# Design review: a nanobody against a DUF3572 domain protein

The target is a DUF3572 domain-containing protein from Rhodospirillales, possibly one domain of a longer chain. The binder is a nanobody, a single antibody domain that reaches its target mostly through three loops, CDR1, CDR2 and CDR3. Numbering here is sequential along each chain shown.

Target sequence: MGVTAKQGSAPQGGAATQAEIVALRALAWLMSDEDRALRFLTASGCDATSLRRRANDPLLLGSVLDVIMEDEASLIEFSAWADLEPAAAARARRLLPGAWSESQLP

Starting binder sequence: QVQLVETGGGLVQAGGSLRLSCATSGFDLEIDISGWYRQAPGKERELVASILGEILTDYADSVKGRFTISRDNAKNTISLEMNSLKPDDTAVYYCNIEDNIRGGEQNWGQGTQVTVSS

A model of the two together, with the target as the first chain:
Amino acid sequence: MGVTAKQGSAPQGGAATQAEIVALRALAWLMSDEDRALRFLTASGCDATSLRRRANDPLLLGSVLDVIMEDEASLIEFSAWADLEPAAAARARRLLPGAWSESQLP
Amino acid sequence: QVQLVETGGGLVQAGGSLRLSCATSGFDLEIDISGWYRQAPGKERELVASILGEILTDYADSVKGRFTISRDNAKNTISLEMNSLKPDDTAVYYCNIEDNIRGGEQNWGQGTQVTVSS
């Protein structure tokens, strides 16, 4: 399969939501350090190839925030790096699929 | 407006080295997936190297150990260092950004020719 992709294939409003942007920054933070990246890949069961392919998958992005929020020190460090209040990660998580939240279910 | 402009291609003897550079605008290289692809005459475009963040790299088997991708978000550049070049590396090389803010939208440069003579 070639690597060609159609320009403008995203759905209407195809730009990432603010919750997805917070999670994308969390992914970038994890991938900026070898030890953090290895721990995430091990904990998630993702390999590097599937992570690359799924970087804009909302289910993956939710799990990125889950891993960061499991560890208070990681949450604080990520939040400082991203210039976000720590509560922003939790708010973003609730808006992404797979969260333990009544707002994520019908 | 987004742009990707490749430079650094040319003619080089086998065993030689080249550095390709891609000047970008309108992207966030910290969260986007940056890459280099190539297309030889009569072949499909193939991934050469990609990078996400600082450390999550992927290389085609045929270039591992010889090529290195890097990116510099402050300078808005993506680079490919190519060492120990072989005639089989002859191709048009394309810079690519998968824009994660825009839902994974693929963006391509116009390409730069690399020709490796024996």

Structures and effects alike are computed, not measured, and whether any of these designs really binds is unknown.

In the starting model, CDR2 sits around the target's M31. The binder's E54 pairs with M31 backbone to backbone, I55 lies against M31 and E34, and L56 rests on M31, A48 and L51. S50 hydrogen-bonds to the target's R52, which also supports I33 of CDR1. I31, also in CDR1, covers L24 and R25. In CDR3, N100 leans on L24 and I101 makes a backbone pairing with A16. Each round below swaps residues in the working design, the best binder so far.

## Round 1: G53A/R102K

With G53A in CDR2 and R102K in CDR3, predicted binding to the target is enhanced, and the pair is carried forward. G53 only grazes the target's M31, while A53 rests on it. The added methyl group probably helps by giving M31 a nonpolar partner. R102 brushes G14 and A15, and K102 holds no lasting contact. The pose also shifts: D58 gains a salt bridge with R53 and I101 reaches I21, but I101 loses its backbone pairing with A16. The two swaps cannot be separated.

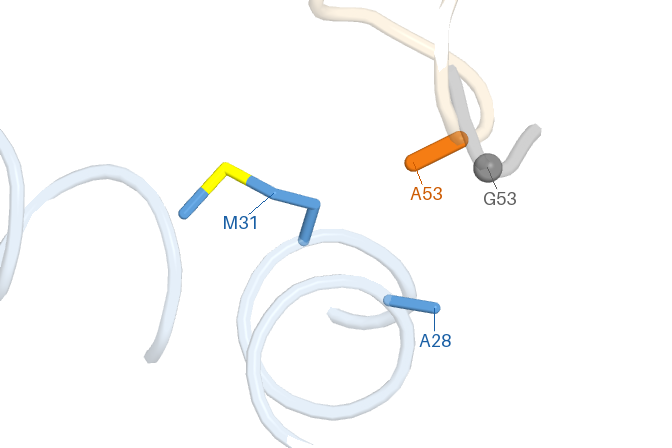
G53A in close-up, with the old side chain in gray, the new one in orange and the target's A28 and M31 in blue. In every panel, a dashed line is a polar contact in that particular model; some don't hold up in repeat predictions, and the text doesn't count them.

## Round 2: E30G/L56M

The binder is altered by E30G in CDR1 and L56M in CDR2, and its grip on the target is predicted to be greatly loosened. The working design stays as it was. E30 forms a salt bridge with the target's R25 and lies against W81; glycine has no side chain to do either. L56 sits among L27, M31, A48, L51 and R52. The variant's placement is too uncertain to read new contacts, but losing the charge opposite R25 is a likely part of the trouble.

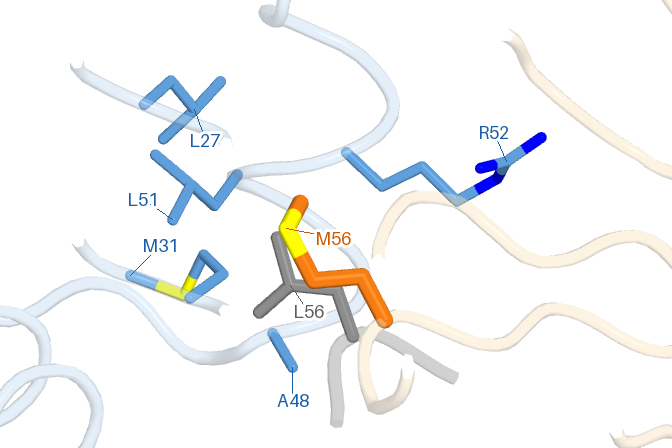
L56M in close-up, beside the target's L27, M31, A48, L51 and R52.

## Round 3: I55A/I101L

The binder bearing I55A in CDR2 and I101L in CDR3 is predicted to stick to the target worse than the working design, which is kept. A55 still meets M31, though with a smaller side chain. L101 stays on I21 and regains the backbone pairing with A16. Elsewhere the shifted pose gives up two salt bridges, D28 with R25 and D58 with R53, and these losses may outweigh the gain in CDR3.

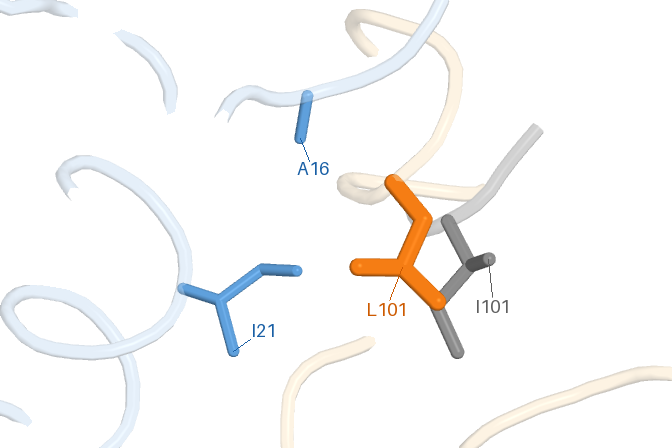
I101L in close-up, with the target's A16 and I21.

## Round 4: S50W/D58E

With S50W and D58E, both in CDR2, predicted binding is enhanced, and both swaps join the working design. S50 offers R52 a hydrogen bond; W50 instead spreads over A48 and R52. A large aromatic ring plausibly suits this spot, since it can cover a small nonpolar residue and lie against arginine at once. D58 trades its salt bridge with R53 for a hydrogen bond from E58 to T49. The pose shifts too: A53 now reaches A28 and I55 pairs with M31 through the backbone, while I101 leaves I21.

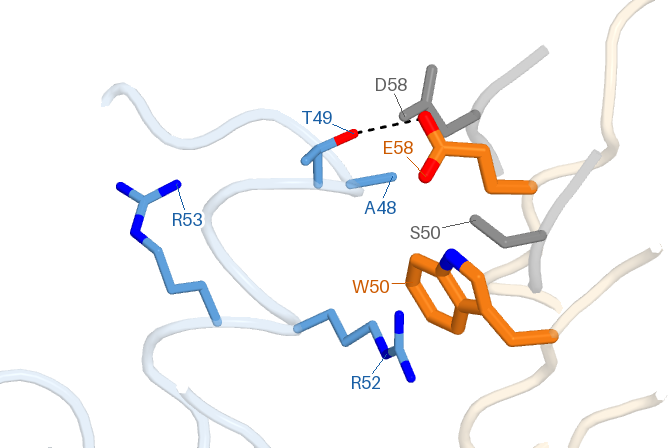
S50W and D58E in close-up, with the target's A48, T49, R52 and R53.

## Round 5: I55K/E98L/G103Y

I55K in CDR2, together with E98L and G103Y in CDR3, alters the binder, and its grip is predicted to be greatly loosened. The swaps are dropped. I55 is bedded against M31, E34 and A37, E98 holds a salt bridge with R52, and G103 just skims G14 and N56. No trustworthy pose emerges for the variant. E98L certainly removes a negative charge that faces arginine, which probably hurts, but the shares of the three swaps are unknown.

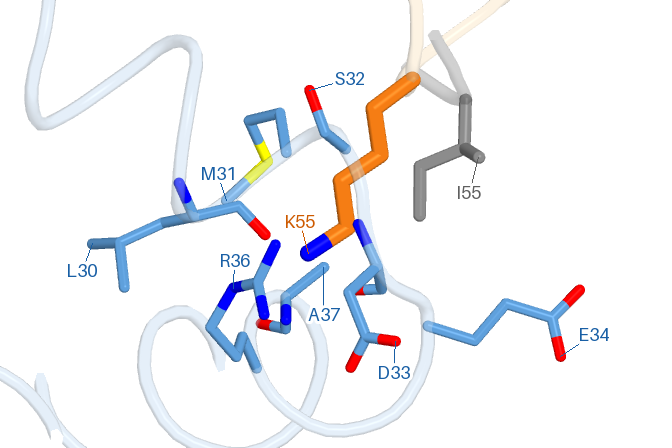
I55K laid onto the earlier design's pose, near the target's M31, E34 and A37.

## Round 6: I33A/G104A

The binder bearing I33A in CDR1 and G104A in CDR3 is predicted to stick worse than the working design, which stands. I33 lies against the target's R52, and the smaller A33 hardly reaches it. Position 104 grazes N56 before and after. E58 gains some contact with T49. The lost bulk beside R52 is the likeliest reason for the drop, though the swap at 104 is not ruled out.

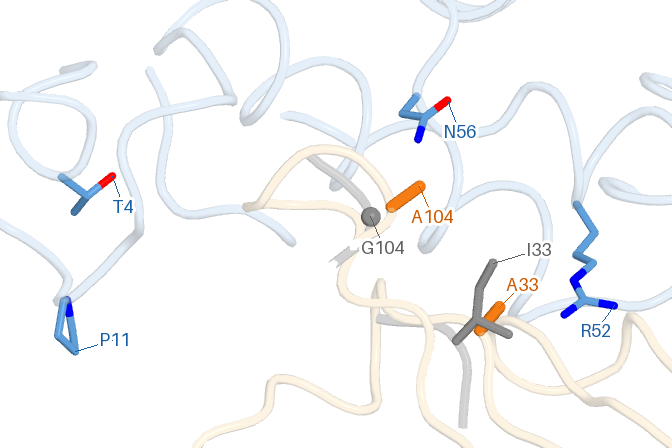
I33A and G104A in close-up, with the target's R52 and N56 among the residues drawn.

## Round 7: L52F/I101L

With L52F in CDR2 and I101L in CDR3, predicted binding is enhanced, and both swaps are carried forward. L52 only skirts L27 and M31, whereas F52 fills in against L27, A28 and M31. L101 keeps the backbone pairing with A16 and adds contact with I21. The salt bridge between D28 and R25 is lost. More nonpolar surface against a nonpolar patch is the probable gain. I101L also appears in Round 3, in different company and with the opposite result, so its own effect stays open.

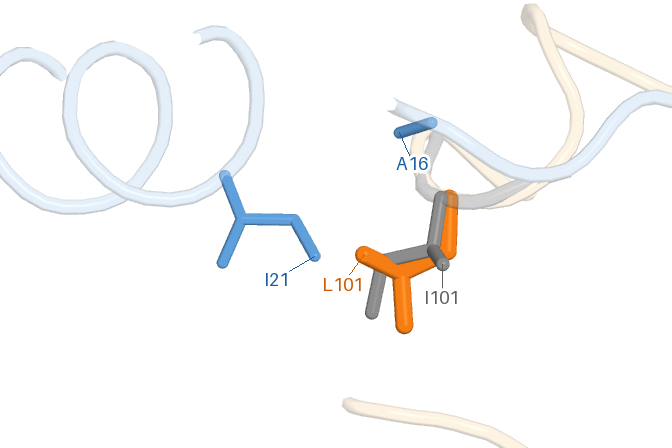
I101L in close-up, with the target's A16 and I21.

## Round 8: I33S/G104S

The binder is altered by I33S in CDR1 and G104S in CDR3, and its grip is predicted to be loosened. Neither swap is kept. S33 leaves R52 and merely grazes A55. S104 does gain a hydrogen bond to N56, and E58 a salt bridge with R52. Against that, Y37 loses its hydrogen bond to R52, W50 leaves A48 and F52 leaves M31. As with I33A, a smaller side chain at 33 gives up contact with R52, and the new polar contacts do not seem to make up for it.

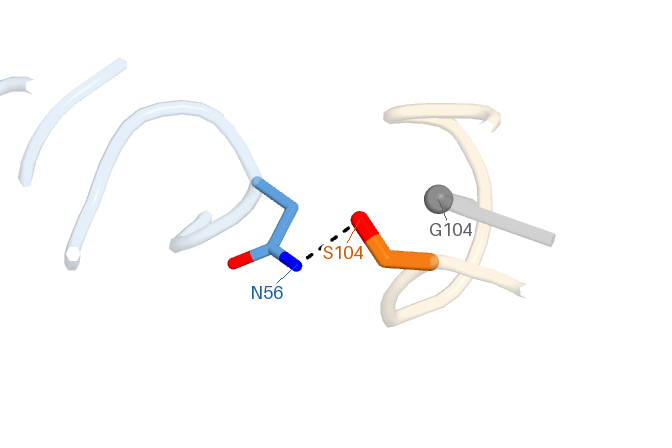
G104S in close-up, beside the target's N56.

## Round 9: W50S/I55F/G103K

The binder bearing W50S and I55F in CDR2 and G103K in CDR3 is predicted to stick far worse than the working design, which remains. S50 barely meets R52 and no longer covers A48. F55 keeps its backbone pairing with M31, but its side chain sits by S32, D33 and E34 rather than M31 and A37. K103 gains a salt bridge with E20 and contact with A15. That new charge pair apparently cannot repay the lost nonpolar contact in CDR2.

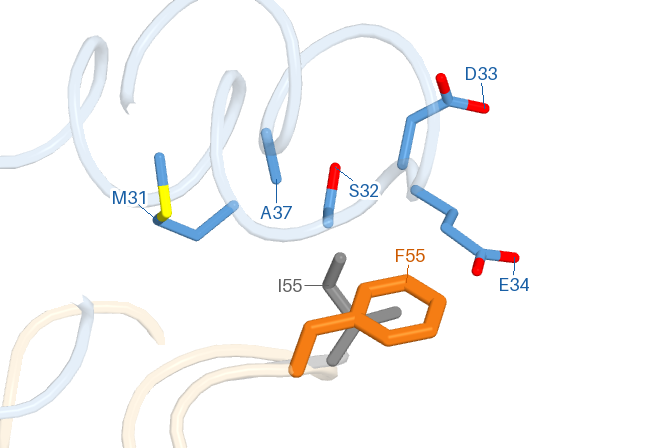
I55F in close-up, with the target's M31, S32, D33, E34 and A37.

## Round 10: W50M/I55M

With W50M and I55M, both in CDR2, predicted binding is greatly diminished, and the working design is unchanged. W50 covers A48 and R52; I55 sits against M31, E34 and A37. Methionine is nonpolar too, but it is flexible and lacks the aromatic ring, which may matter at 50. The model gives no dependable placement, so the contacts do not explain the result further.

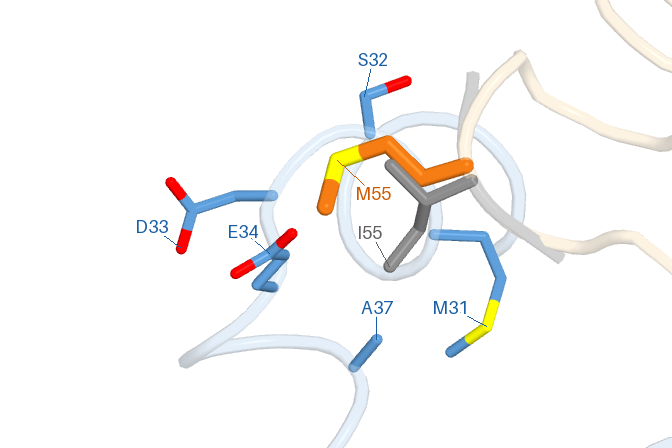
I55M laid onto the earlier design's pose, with the target's M31, E34 and A37.

## Round 11: W50S/E54G

W50S and E54G, again in CDR2, alter the binder, and its grip is predicted to be greatly loosened. Both are set aside. S50 makes a hydrogen bond to R52 but loses the tryptophan's broad cover. G54 drops both the backbone pairing with M31 and the contact with S32. F52 also slides from A28 and M31 to R52. A single polar contact probably cannot replace the large ring, though the loss at 54 is mixed in.

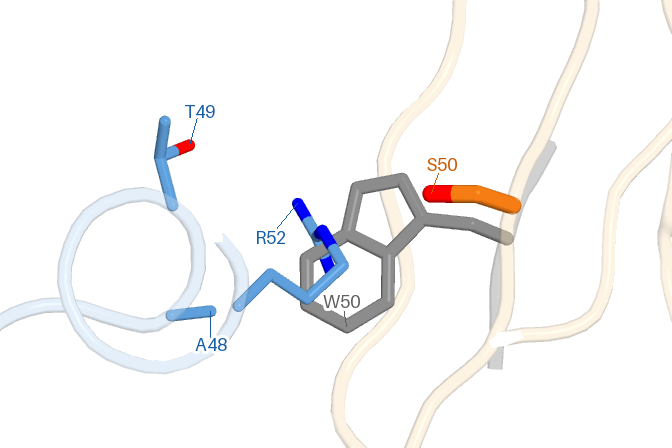
W50S in close-up, with the target's A48, T49 and R52.

## Round 12: F52G/E58H/E98D

The binder bearing F52G and E58H in CDR2 and E98D in CDR3 is predicted to stick far worse than the working design, which holds its place. F52 rests on L27, A28 and M31, and glycine leaves that patch without a side chain. E58 hydrogen-bonds to T49, and E98 forms a salt bridge with R52. Aspartate keeps the charge on a shorter side chain. The new pose is unreliable, so losing the phenylalanine is only the most obvious suspect.

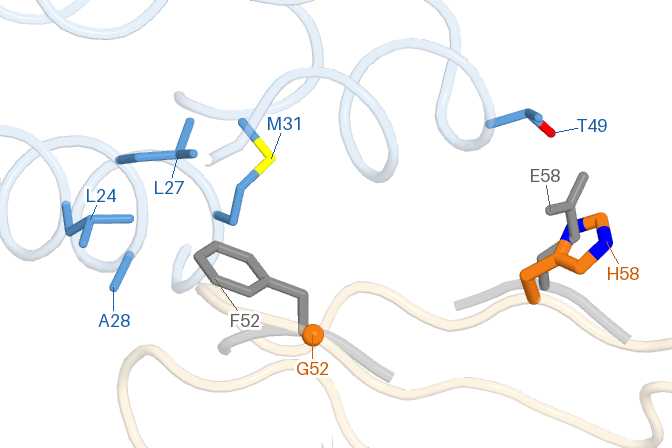
F52G and E58H laid onto the earlier design's pose, with the target's L27, A28, M31 and T49.

## Round 13: I31Q/A53L

With I31Q in CDR1 and A53L in CDR2, predicted binding is greatly diminished, and neither is carried forward. I31 lies on L24 and the R25 side chain, where glutamine puts a polar group next to leucine. A53 fits against A28 and M31, where leucine is much bulkier. Either mismatch could contribute, but no reliable pose shows which.

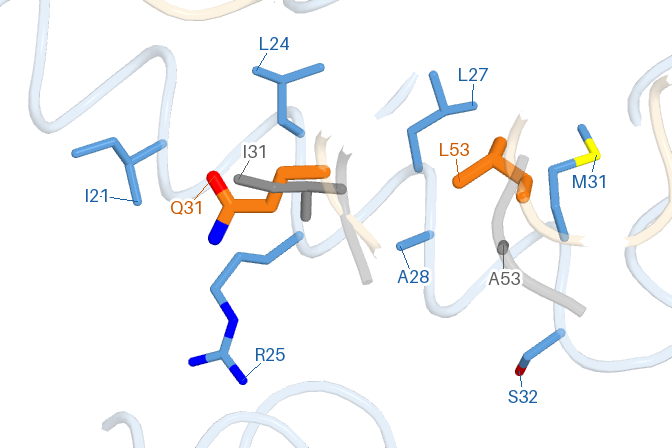
I31Q and A53L in close-up, with the target's L24, R25, A28 and M31.

## Round 14: I55W/G103V

The binder is altered by I55W in CDR2 and G103V in CDR3, and its grip is predicted to be greatly loosened. The working design is retained. W55 touches more than I55 does, adding L38 to M31, E34 and A37, and its side chain hydrogen-bonds to M31's backbone. V103 gains G14 and a backbone hydrogen bond to N56. Yet I31 leaves L24, A53 leaves A28, and E54 loses its backbone pairing. The bulk of tryptophan may disturb its neighbors.

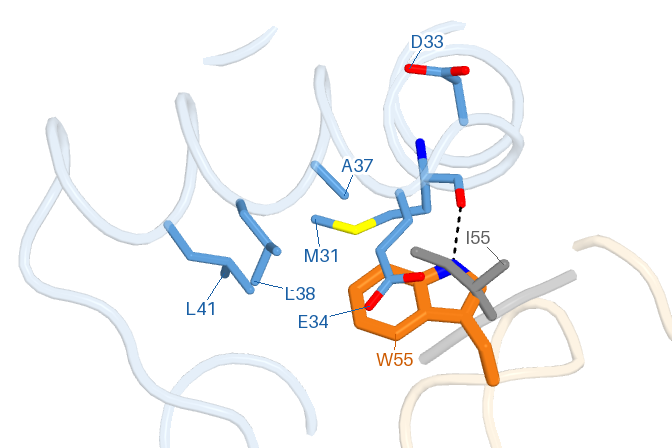
I55W in close-up, with the target's M31, E34, A37 and L38.

## Round 15: T57K/L101G/G103R

The binder bearing T57K in CDR2 with L101G and G103R in CDR3 is predicted to stick better than the working design, and it takes over that role. R103 rests on A16 and forms a salt bridge with E20, where G103 only skimmed G14 and N56. G101 gives up I21 but keeps the backbone pairing with A16. K57 has no lasting contact, and D28 regains its salt bridge with R25. The new opposite-charge pair at E20 is a likely source of the gain, though not an isolated one.

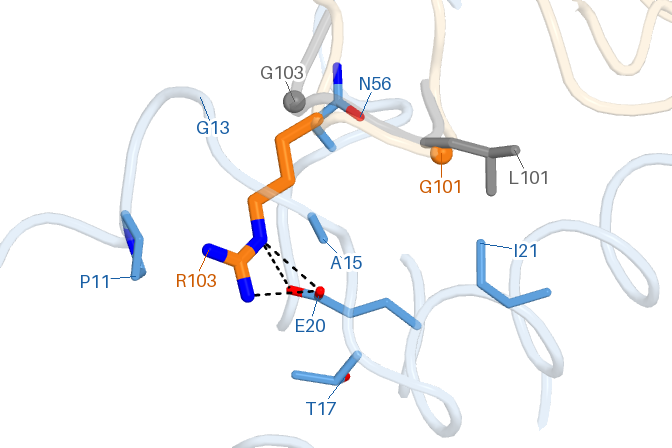
L101G and G103R in close-up, with the target's E20, I21 and N56 among the residues drawn.

## Round 16: I31D/R103N

With I31D in CDR1 and R103N in CDR3, predicted binding is greatly diminished, and the working design stays. I31 covers L24 and R25; aspartate brings a charge to the leucine. R103 pairs with E20, and asparagine has no charge to do so. Both changes plausibly hurt, but the pose is too uncertain to divide the blame.

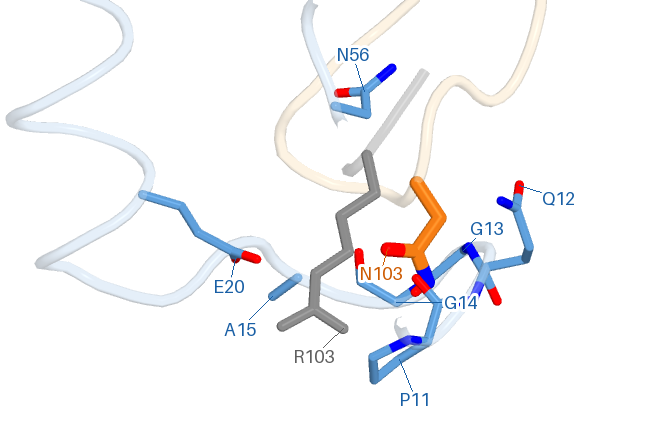
R103N laid onto the earlier design's pose, with the target's E20 and N56 among the residues drawn.

## Round 17: L56F/R103A

L56F in CDR2 and R103A in CDR3 alter the binder, and its grip is predicted to be greatly loosened. Neither is adopted. F56 keeps M31, A48 and L51 and adds L41. A103 loses the salt bridge with E20, keeping only a backbone hydrogen bond to N56. E54 and I55 both lose their backbone pairings with M31. The missing charge at 103 is a probable cost, with the larger ring at 56 a possible one.

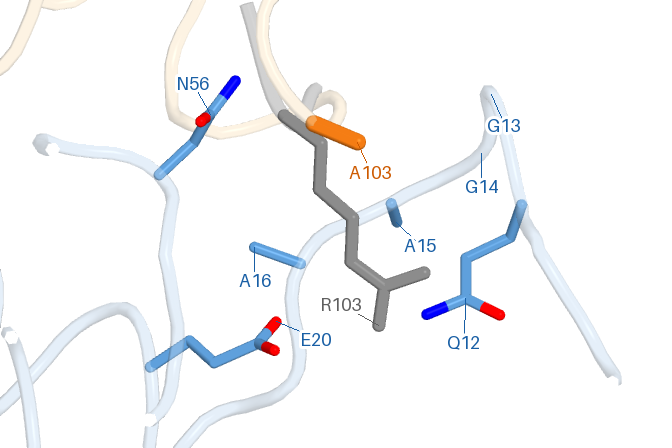
R103A in close-up, with the target's A16, E20 and N56 among the residues drawn.

## The design that stands, and what the target wants

The overall best is the Round 15 binder, predicted to bind far better than the start, with a confidently modelled interface.

Final binder sequence: QVQLVETGGGLVQAGGSLRLSCATSGFDLEIDISGWYRQAPGKERELVAWIFAEILKEYADSVKGRFTISRDNAKNTISLEMNSLKPDDTAVYYCNIEDNGKRGEQNWGQGTQVTVSS

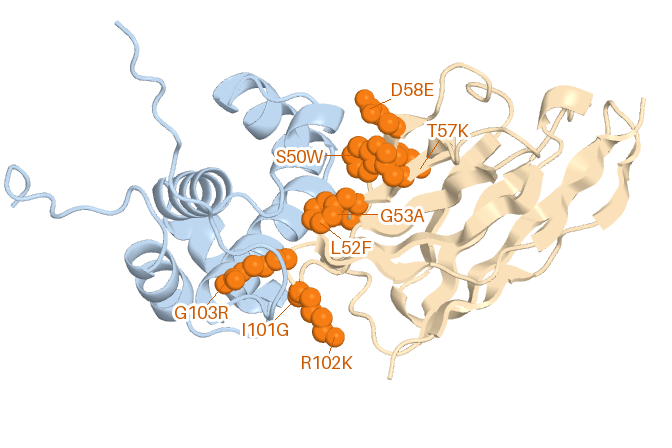
The whole final complex, with the target in pale blue, the binder in pale orange and the side chains that differ from the start as orange spheres.

Most swaps came in groups, so these lessons are what the predictions favor, not proofs. The center is the target's M31 with its neighbors L27, A28, E34, A37, A48 and L51. It favors a fitted nonpolar surface from CDR2: phenylalanine at 52, alanine at 53, isoleucine at 55 and leucine at 56. Every replacement tried at 55, whether smaller, larger or charged, came with a worse prediction, so more contact there is no safe goal. E54 is best kept for its backbone pairing with M31.

The target's R52 favors broad cover and negative charge: tryptophan at 50, isoleucine at 33 and glutamate at 98. Serine or methionine at 50, and alanine or serine at 33, all came with losses. At the edges, I31 suits L24, E30 suits R25 and W81, and E58 suits T49. Arginine at 103 suits E20, but lysine made the same salt bridge in a losing combination, so charge there does not rescue a weakened center. Position 101 seems more tolerant, since its backbone pairing with A16 survives even with glycine.

The things to avoid are polar or charged residues against L24, lost bulk beside R52, and oversized side chains in the close fit around M31.